# A minibinder against ribosome-binding factor A

Our target is ribosome-binding factor A from a Chloroflexota bacterium, a protein that helps the small ribosomal subunit mature.

Target sequence: MSYRPQKIAAQLARELGQILAHEVSDPRLQQLIITRVTVSGDLKHARVLYGAPGSMADGQRLQATVSNAAGFLRHRVGQVMRIKLVPILDFRPDRGYWEGMDTVELLAQLESDAEPGDG

We start from this 63-residue minibinder: MEIHVFLMSREVFEKLIKRTIEEFGDRAKIEIKSENELIIYFKNGRIVDLKYDDGFLILTVLQ

Predicted starting complex, target first:
Amino acid sequence: MSYRPQKIAAQLARELGQILAHEVSDPRLQQLIITRVTVSGDLKHARVLYGAPGSMADGQRLQATVSNAAGFLRHRVGQVMRIKLVPILDFRPDRGYWEGMDTVELLAQLESDAEPGDG
Amino acid sequence: MEIHVFLMSREVFEKLIKRTIEEFGDRAKIEIKSENELIIYFKNGRIVDLKYDDGFLILTVLQ
Repeated sequence: MSYRPQKIAAQLARELGQILAHEVSDPRLQQLIITRVTVSGDLKHARVLYGAPGSMADGQRLQATVSNAAGFLRHRVGQVMRIKLVPILDFRPDRGYWEGMDTVELLAQLESDAEPGDG
Repeated sequence: MEIHVFLMSREVFEKLIKRTIEEFGDRAKIEIKSENELIIYFKNGRIVDLKYDDGFLILTVLQ
């Protein structure tokens, strides 16, 4: 079976959204929207960005809650996707969800020599 | 290589492509692969693939 990192990253985003909506009991986590998933090319680490109802501060306060569920979420993803390596999941609030940063701005940042996420 | 997956409707993706060509068309090489995919070759050597698939934009930093 050929593993394509792009296909794995897209399926990870899709499956995480479904698991959060249907398999967690905490209603705060059921309302999370997975907005962006960044996966390293070796598939060992995935940063999972989320949005939530309310303010950015409300979303920031959910980070500990969703991170406490990360082990369960990683385990379920591995079962559903049947992949050899399941990335370690690092959940972060998506500032762009609340601030309206768009994809053209990301492309402009990549056009510069600065790496994405450099502070 | 980094892979970024964004939740995105088809309508938003189509607007993104038009804006991308407008913003970068005279300062980067843009290769249109299909109605669902383009590749951007920036002058700094960075290469980015934009592909739309089933409710997601898949943005891959190739170089």

The site has three parts: a target strand from Ile34 to Ser40, an N-terminal helix carrying Pro5 through Arg14, and a C-terminal helix carrying Thr103 through Asp113. The binder pairs its first strand with the target's and lays side chains against both helices.

Every structure here is predicted, and every verdict on binding comes from scoring those structures, with nothing measured. Each step mutates the baseline, our best binder so far.

## The paired strands

We begin with p.Ile3Leu, p.His4Ala and p.Val5Lys. Binder Ile3 and Val5 form backbone hydrogen bonds with target Val39 and Val37 and rest against the N-terminal helix, while binder His4 hydrogen-bonds to target Arg36 and Thr38. The variant is inferior by the score, and no reliable pose emerges. A lysine against target Ala9, Ala10 and Ala13 would plausibly bury a charge, though the three mutations cannot be separated.

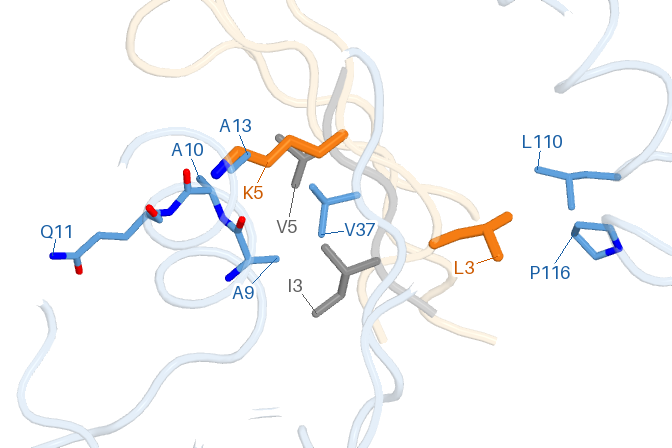
Superimposed designs show p.Ile3Leu and p.Val5Lys near target Ala9, Ala10, Ala13 and Val37, with old side chains gray, new ones orange and target residues blue. These views use one predicted model apiece and draw its polar contacts as dashes; some don't hold up in repeat predictions, and the text doesn't count them.

Step two brings p.Glu2Met and p.Leu16Met. Binder Glu2 only grazes target Val39, and binder Leu16 leans on target Thr103. The pair is predicted to boost binding and becomes the baseline. Met2 now lies against target Thr38, Met16 keeps the old contact, and binder Leu57 and Leu59 reach the C-terminal helix. Better nonpolar packing may be the reason.

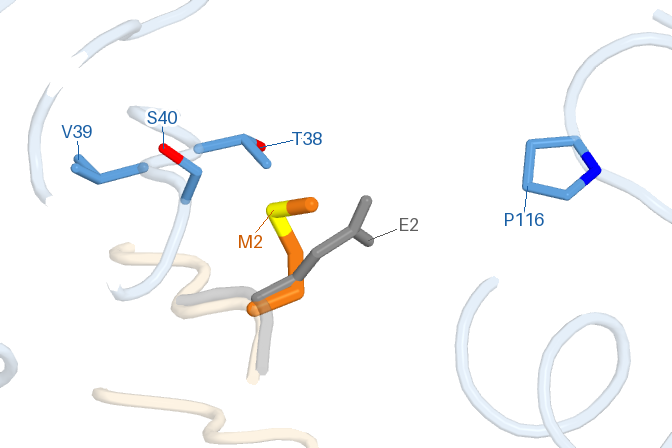
The p.Glu2Met site is shown with target Thr38, Val39 and Ser40.

Next come p.Met2Tyr, p.Met8Gln and p.Glu23Asp. Binder Met2 touches target Thr38, Met8 skims target Thr103, and Glu23 rests on target Val104. We expect a weaker binder. Tyr2 and Asp23 make only glancing contacts, as does Gln8, so a stiffer side chain and a shorter one may both fit less closely.

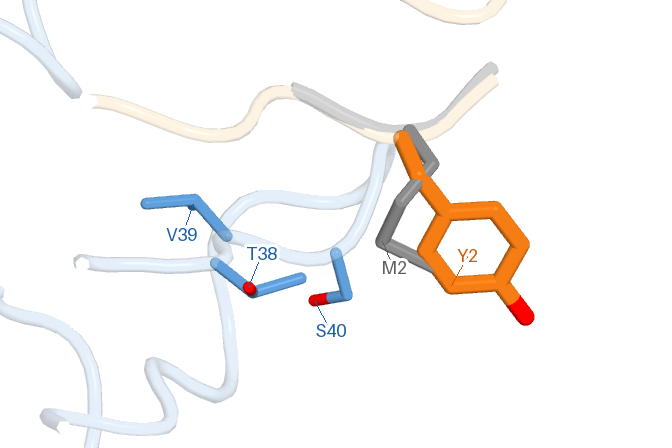
Here p.Met2Tyr appears beside target Thr38, Val39 and Ser40.

Step four, p.Met2Glu with p.Met8Leu, again alters the binder's contact with target Thr38 and its faint touch on Thr103. This is predicted to be damaging, and the pose becomes uncertain. Losing the methionine's packing may contribute, but the starting design docked with Glu2, so that cannot be the whole explanation.

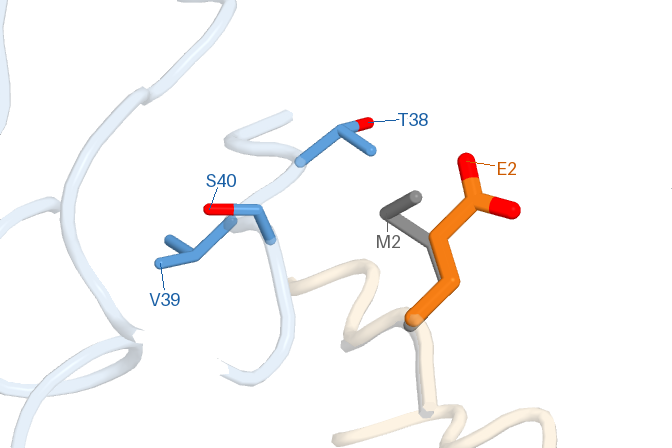
Target Thr38, Val39 and Ser40 accompany p.Met2Glu.

Now consider p.Leu7Trp, p.Ile40Phe and p.Phe56Trp. Binder Leu7 makes a backbone hydrogen bond with target Thr35, Ile40 touches target Leu107, and Phe56 covers target Ala13 and Arg14. The result is far inferior by the score, with no dependable placement. All three side chains grow, so crowding is a reasonable guess.

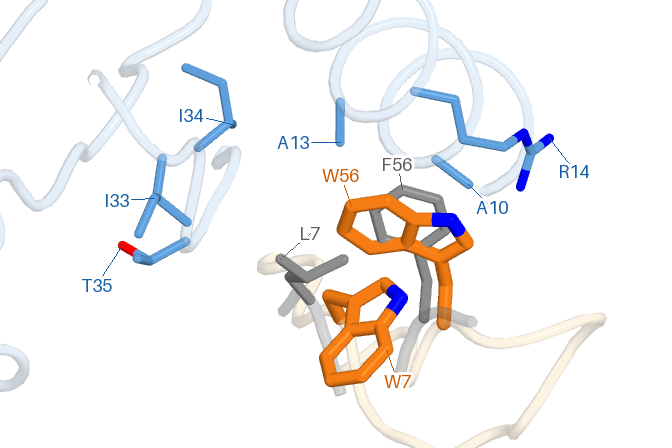
This view shows p.Phe56Trp and p.Leu7Trp with target Ala13, Arg14, Ile34 and Thr35.

## Where the strands meet the target's helices

Step six combines p.Phe6Met and p.Phe42Leu. Binder Phe6 bridges target Arg36, Thr103 and Leu106, while Phe42 sits on target Leu107 and Glu111. Together the mutations are predicted to diminish binding. Met6 retains only Arg36, Leu42 trades Leu107 for target Leu110, and binder Thr20 also leaves Leu107. Despite some new contacts nearby, the C-terminal helix seems less well covered without the rings.

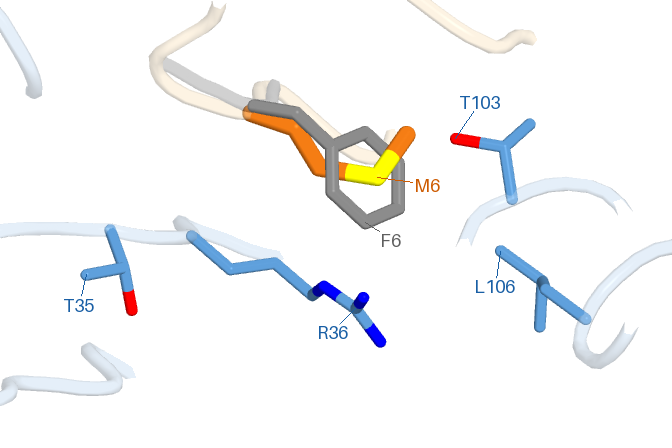
The p.Phe6Met site is drawn with target Arg36, Thr103 and Leu106.

Then we have p.Ile3His, p.Leu7Arg and p.Phe56Ile. Binder Ile3 nestles against target Pro5, Gln6 and Ala9, Leu7 pairs with target Thr35, and Phe56 covers target Ala13 and Arg14. A much weaker binder is expected, and the model cannot place it with confidence. A polar ring at position 3 and less coverage at 56 could each hurt.

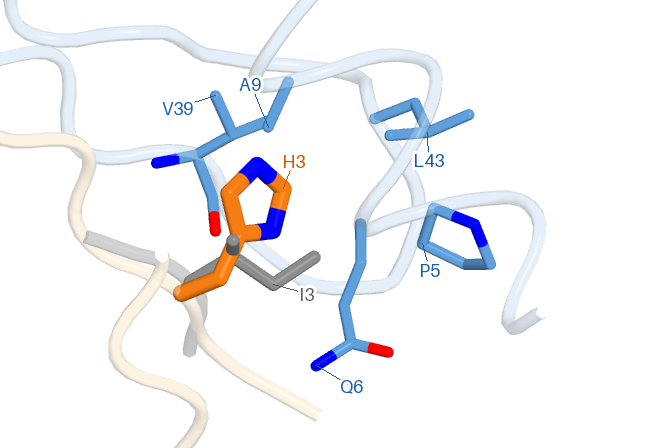
Superimposed designs show p.Ile3His near target Pro5, Gln6, Ala9 and Val39.

Step eight pairs p.Ile3Asn with p.Asn44Lys. Besides the Ile3 contacts we just saw, this involves binder Asn44, which hydrogen-bonds to the backbone of target Leu110 and Glu111. The change is predicted to be severely damaging, again leaving no trustworthy pose. Every replacement of Ile3, even leucine, has accompanied this result. That suggests a need for isoleucine's shape as well as its hydrophobicity, although none came alone.

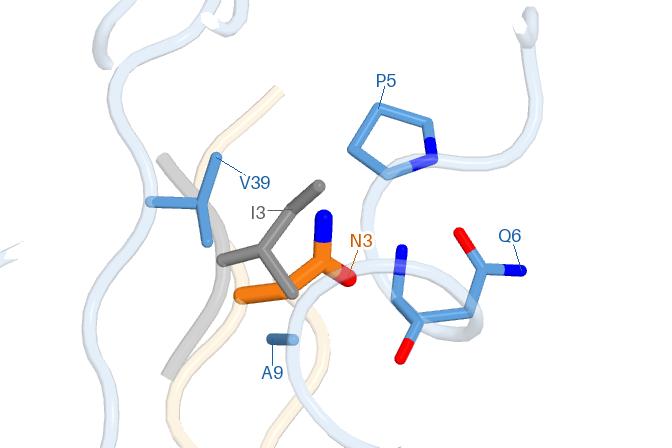
Here p.Ile3Asn is seen with target Pro5, Gln6, Ala9 and Val39.

We move to p.Leu7Pro and p.Lys51Phe. Binder Leu7 has its backbone bond to target Thr35, and Lys51 has no lasting partner on the target. This variant is superior by the score, so we carry both mutations forward. Pro7, which lacks a backbone NH, packs against Thr35 instead, and Phe51 reaches target Met1. Proline may suit the end of the paired strand, or the new aromatic contact may supply the gain.

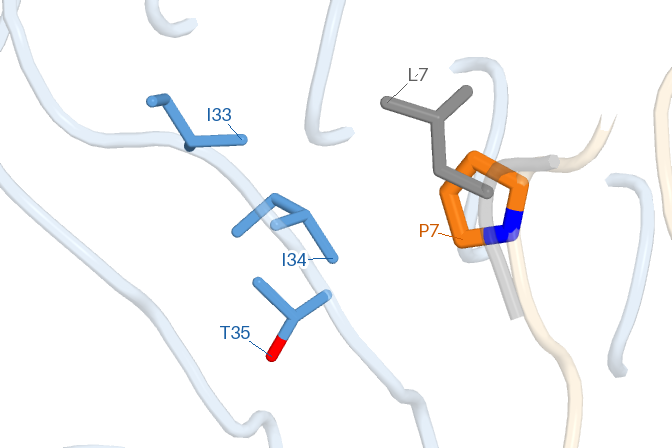
Target Ile33, Ile34 and Thr35 are drawn around p.Leu7Pro.

Step ten is p.Phe6Leu with p.Glu37Asp. Binder Phe6 spans target Arg36, Thr103 and Leu106, and Glu37 just brushes target Met1. The pair is predicted to be tolerated, scoring about the same, and the baseline stays. Leu6 holds only Arg36, and Asp37 makes no consistent contact. The contacts do not explain why these losses cost so little.

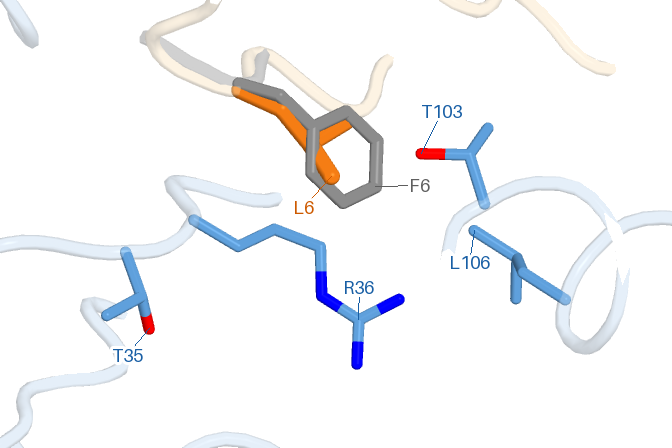
The p.Phe6Leu site appears with target Arg36, Thr103 and Leu106.

## Around target Arg36

Our next mutations are p.His4Asp, p.Glu37Leu and p.Leu38Met. Binder His4 lies against target Arg36 and Thr38, hydrogen-bonding to the latter. Binder Glu37 hardly reaches target Met1, and Leu38 is away from the interface. The set is predicted to be advantageous and becomes the baseline. Asp4 keeps the hydrogen bond and adds a salt bridge to Arg36, while Leu37 meets target Tyr3 and Met38 stays out of contact. Charge pairing is an appealing explanation, but the credit belongs to the group.

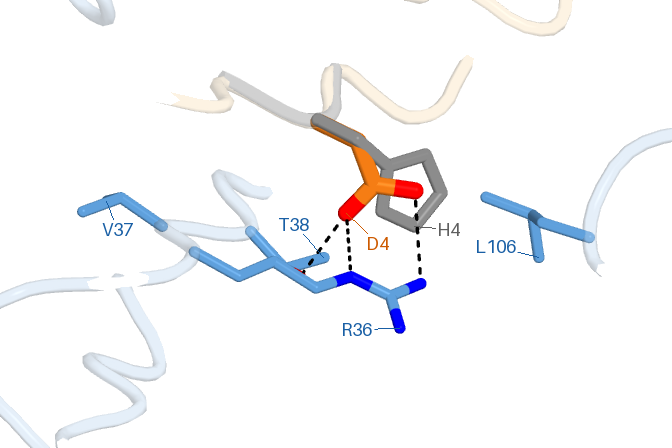
This close-up shows p.His4Asp with target Arg36, Val37 and Thr38.

Step twelve makes p.Phe6Tyr and p.Phe51Trp. Binder Phe6 still bridges the target's strand and C-terminal helix, and Phe51 by now rests on target Tyr3. The variant is inferior by the score. Tyr6 hydrogen-bonds to target Arg36 but loses Thr103, while Trp51 extends to target Gln6 and Lys7. The added contacts may not repay the cost of accommodating a hydroxyl and a larger ring.

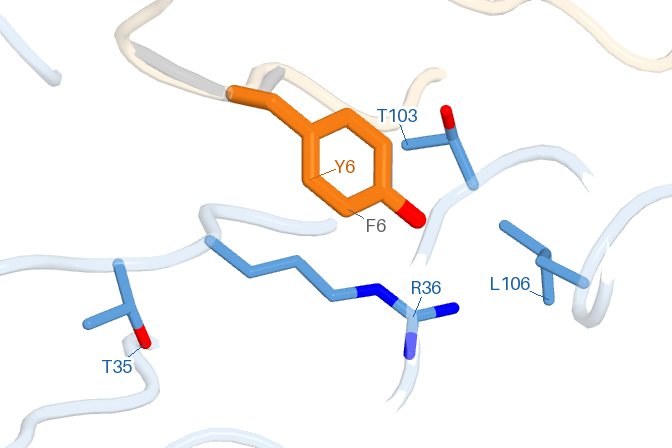
Here p.Phe6Tyr sits near target Arg36, Thr103 and Leu106.

Now take p.Asp4Glu, p.Glu23Phe and p.Arg27Val. Binder Asp4 engages target Arg36 and Thr38, Glu23 lies on target Val104, and Arg27 forms a salt bridge with target Glu111. These are predicted to diminish binding sharply. Glu4 and Phe23 preserve their predecessors' contacts, whereas Val27 scarcely reaches Glu111. The missing salt bridge is the likeliest cause, though it is not tested alone.

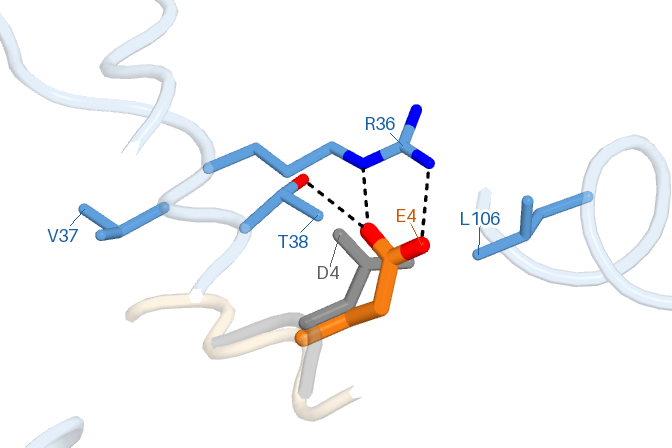
Target Arg36, Val37 and Thr38 are shown beside p.Asp4Glu.

## The binder's helix and sheet

Step fourteen introduces p.Lys15Glu, p.Asp26Lys and p.Ile30Leu, at binder positions with no regular target contact. The variant is expected to be a stronger binder and takes over as baseline. The new side chains also stay off the target, although binder Asp49 gains packing against target Tyr3. An indirect effect on the binder's fold is possible, but the contacts offer little explanation.

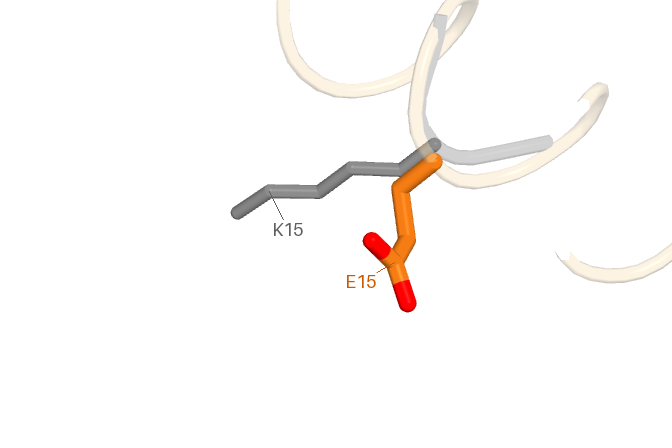
The p.Lys15Glu site is shown, with no target residue near enough to draw.

Next are p.Ile40Phe, p.Phe42Leu and p.Asp49Ala. Binder Ile40 and Phe42 both press on target Leu107, and Asp49 hydrogen-bonds to target Tyr3. This design is far inferior by the score. Phe40 keeps Leu107, but Leu42 again shifts to target Leu110, binder Thr20 again leaves Leu107, and Ala49 loses touch. Disturbed packing around Leu107 and the lost hydrogen bond probably outweigh a few gains elsewhere.

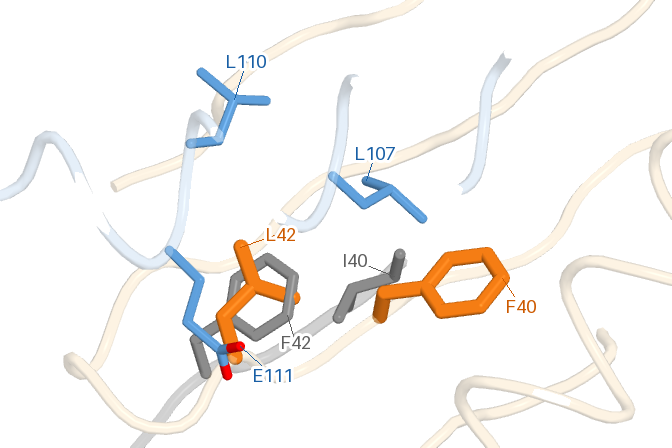
This view places p.Phe42Leu and p.Ile40Phe with target Leu107, Leu110 and Glu111.

Step sixteen combines p.Met1Thr and p.Val5Glu. Binder Met1 touches target Pro5 and makes a backbone hydrogen bond with Gly41, while Val5 faces target Ala9, Ala10 and Ala13. We expect a far weaker binder. The pose shifts, both new residues lose contact, and binder Ile3 no longer pairs with target Val39. As with lysine earlier, the alanine patch probably cannot accommodate a charge.

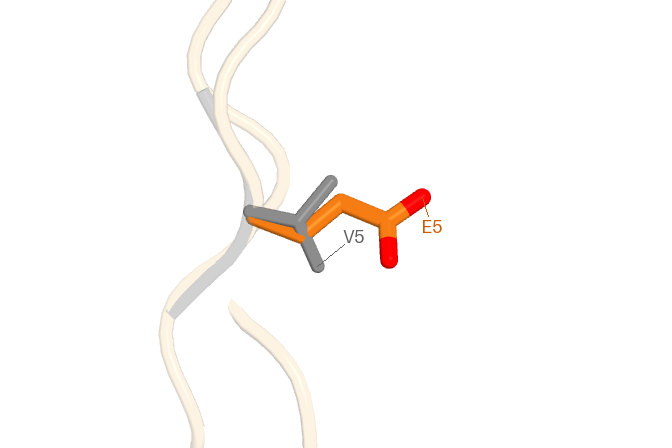
Superimposed designs show p.Val5Glu, with no target residue close enough to draw.

We turn to p.Phe6Leu, p.Met16Val and p.Leu37Val. Binder Phe6 spans target Arg36, Thr103 and Leu106. Binder Met16 now only skims target Thr103 and Val104, and Leu37 grazes target Tyr3. The combination is predicted to be damaging. Val16 packs on Thr103 and Val37 remains marginal, but Leu6 makes only faint contacts and binder Leu57 leaves Thr103. Looser packing may matter, though Leu6 was tolerated in step ten.

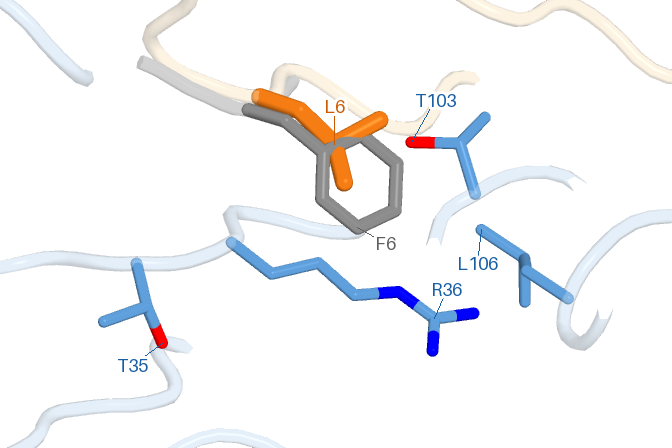
Here p.Phe6Leu is drawn with target Thr35, Arg36 and Leu106.

Step eighteen pairs p.Phe6Leu, at that same junction, with p.Arg46Gln. Binder Arg46 lies along target Leu110 and hydrogen-bonds to its backbone. The mutations are predicted to diminish binding. Leu6 keeps only target Arg36, Gln46 moves to target Ala114, and binder Asp49 loses target Tyr3. Given step ten, the lost hydrogen bonds may matter more than the leucine.

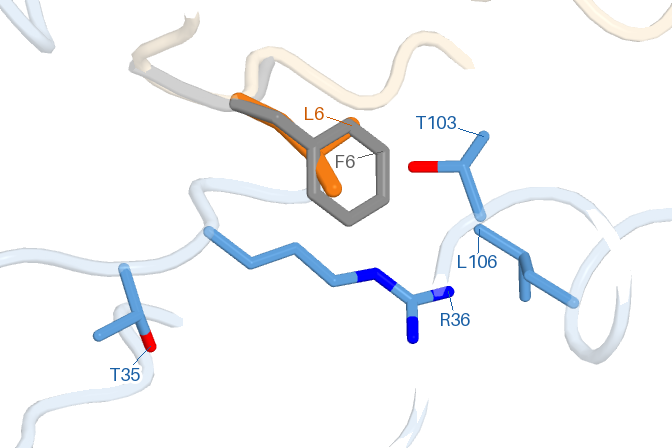
Target Arg36, Thr103 and Leu106 surround the p.Phe6Leu site.

## What this target wants

The best design comes from step fourteen and retains the mutations of steps two, nine and eleven. It is far superior to the start by the score, and its interface is predicted with confidence.

Final sequence: MMIDVFPMSREVFEEMIKRTIEEFGKRAKLEIKSENLMIIYFKNGRIVDLFYDDGFLILTVLQ

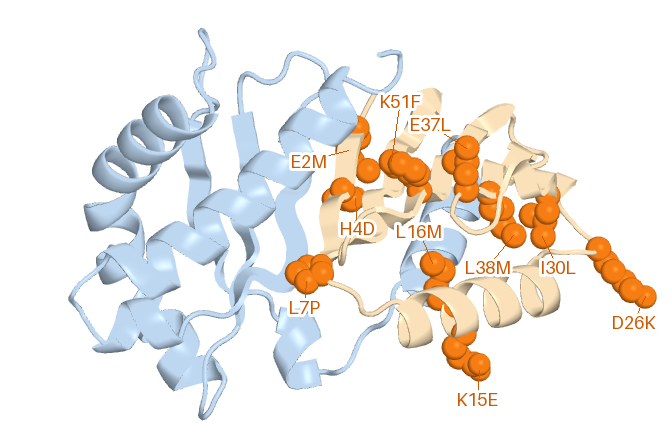
The whole final complex shows the target in pale blue, the binder in pale orange, and side chains that differ from the start as orange spheres.

The predictions favor a binder strand paired through Met1, Ile3 and Val5, with compact nonpolar side chains at 3 and 5 facing the target's N-terminal helix. Along that strand, they favor methionine at 2 against target Thr38, aspartate at 4 opposite Arg36, and proline at 7 beside Thr35. Phenylalanine at 6 best links the target's strand and C-terminal helix, although leucine is tolerated in one setting.

On that helix, the favored arrangement surrounds target Leu107 with binder Thr20, Phe24, Ile40, Phe42 and Leu50. At its edge, binder Arg27 pairs with target Glu111, while Asn44 and Arg46 hydrogen-bond to the target's backbone. Toward the target's N-terminus, binder Asp49 and Phe51 hold Tyr3, and Phe56 covers Ala13 and Arg14.

Since every step changes several residues, these preferences remain inferences. With that caution, the predictions argue against replacing binder Ile3, putting a charge at 5, shrinking Phe42, adding bulk at 40, or giving up the polar contacts of Arg27, Arg46 and Asp49.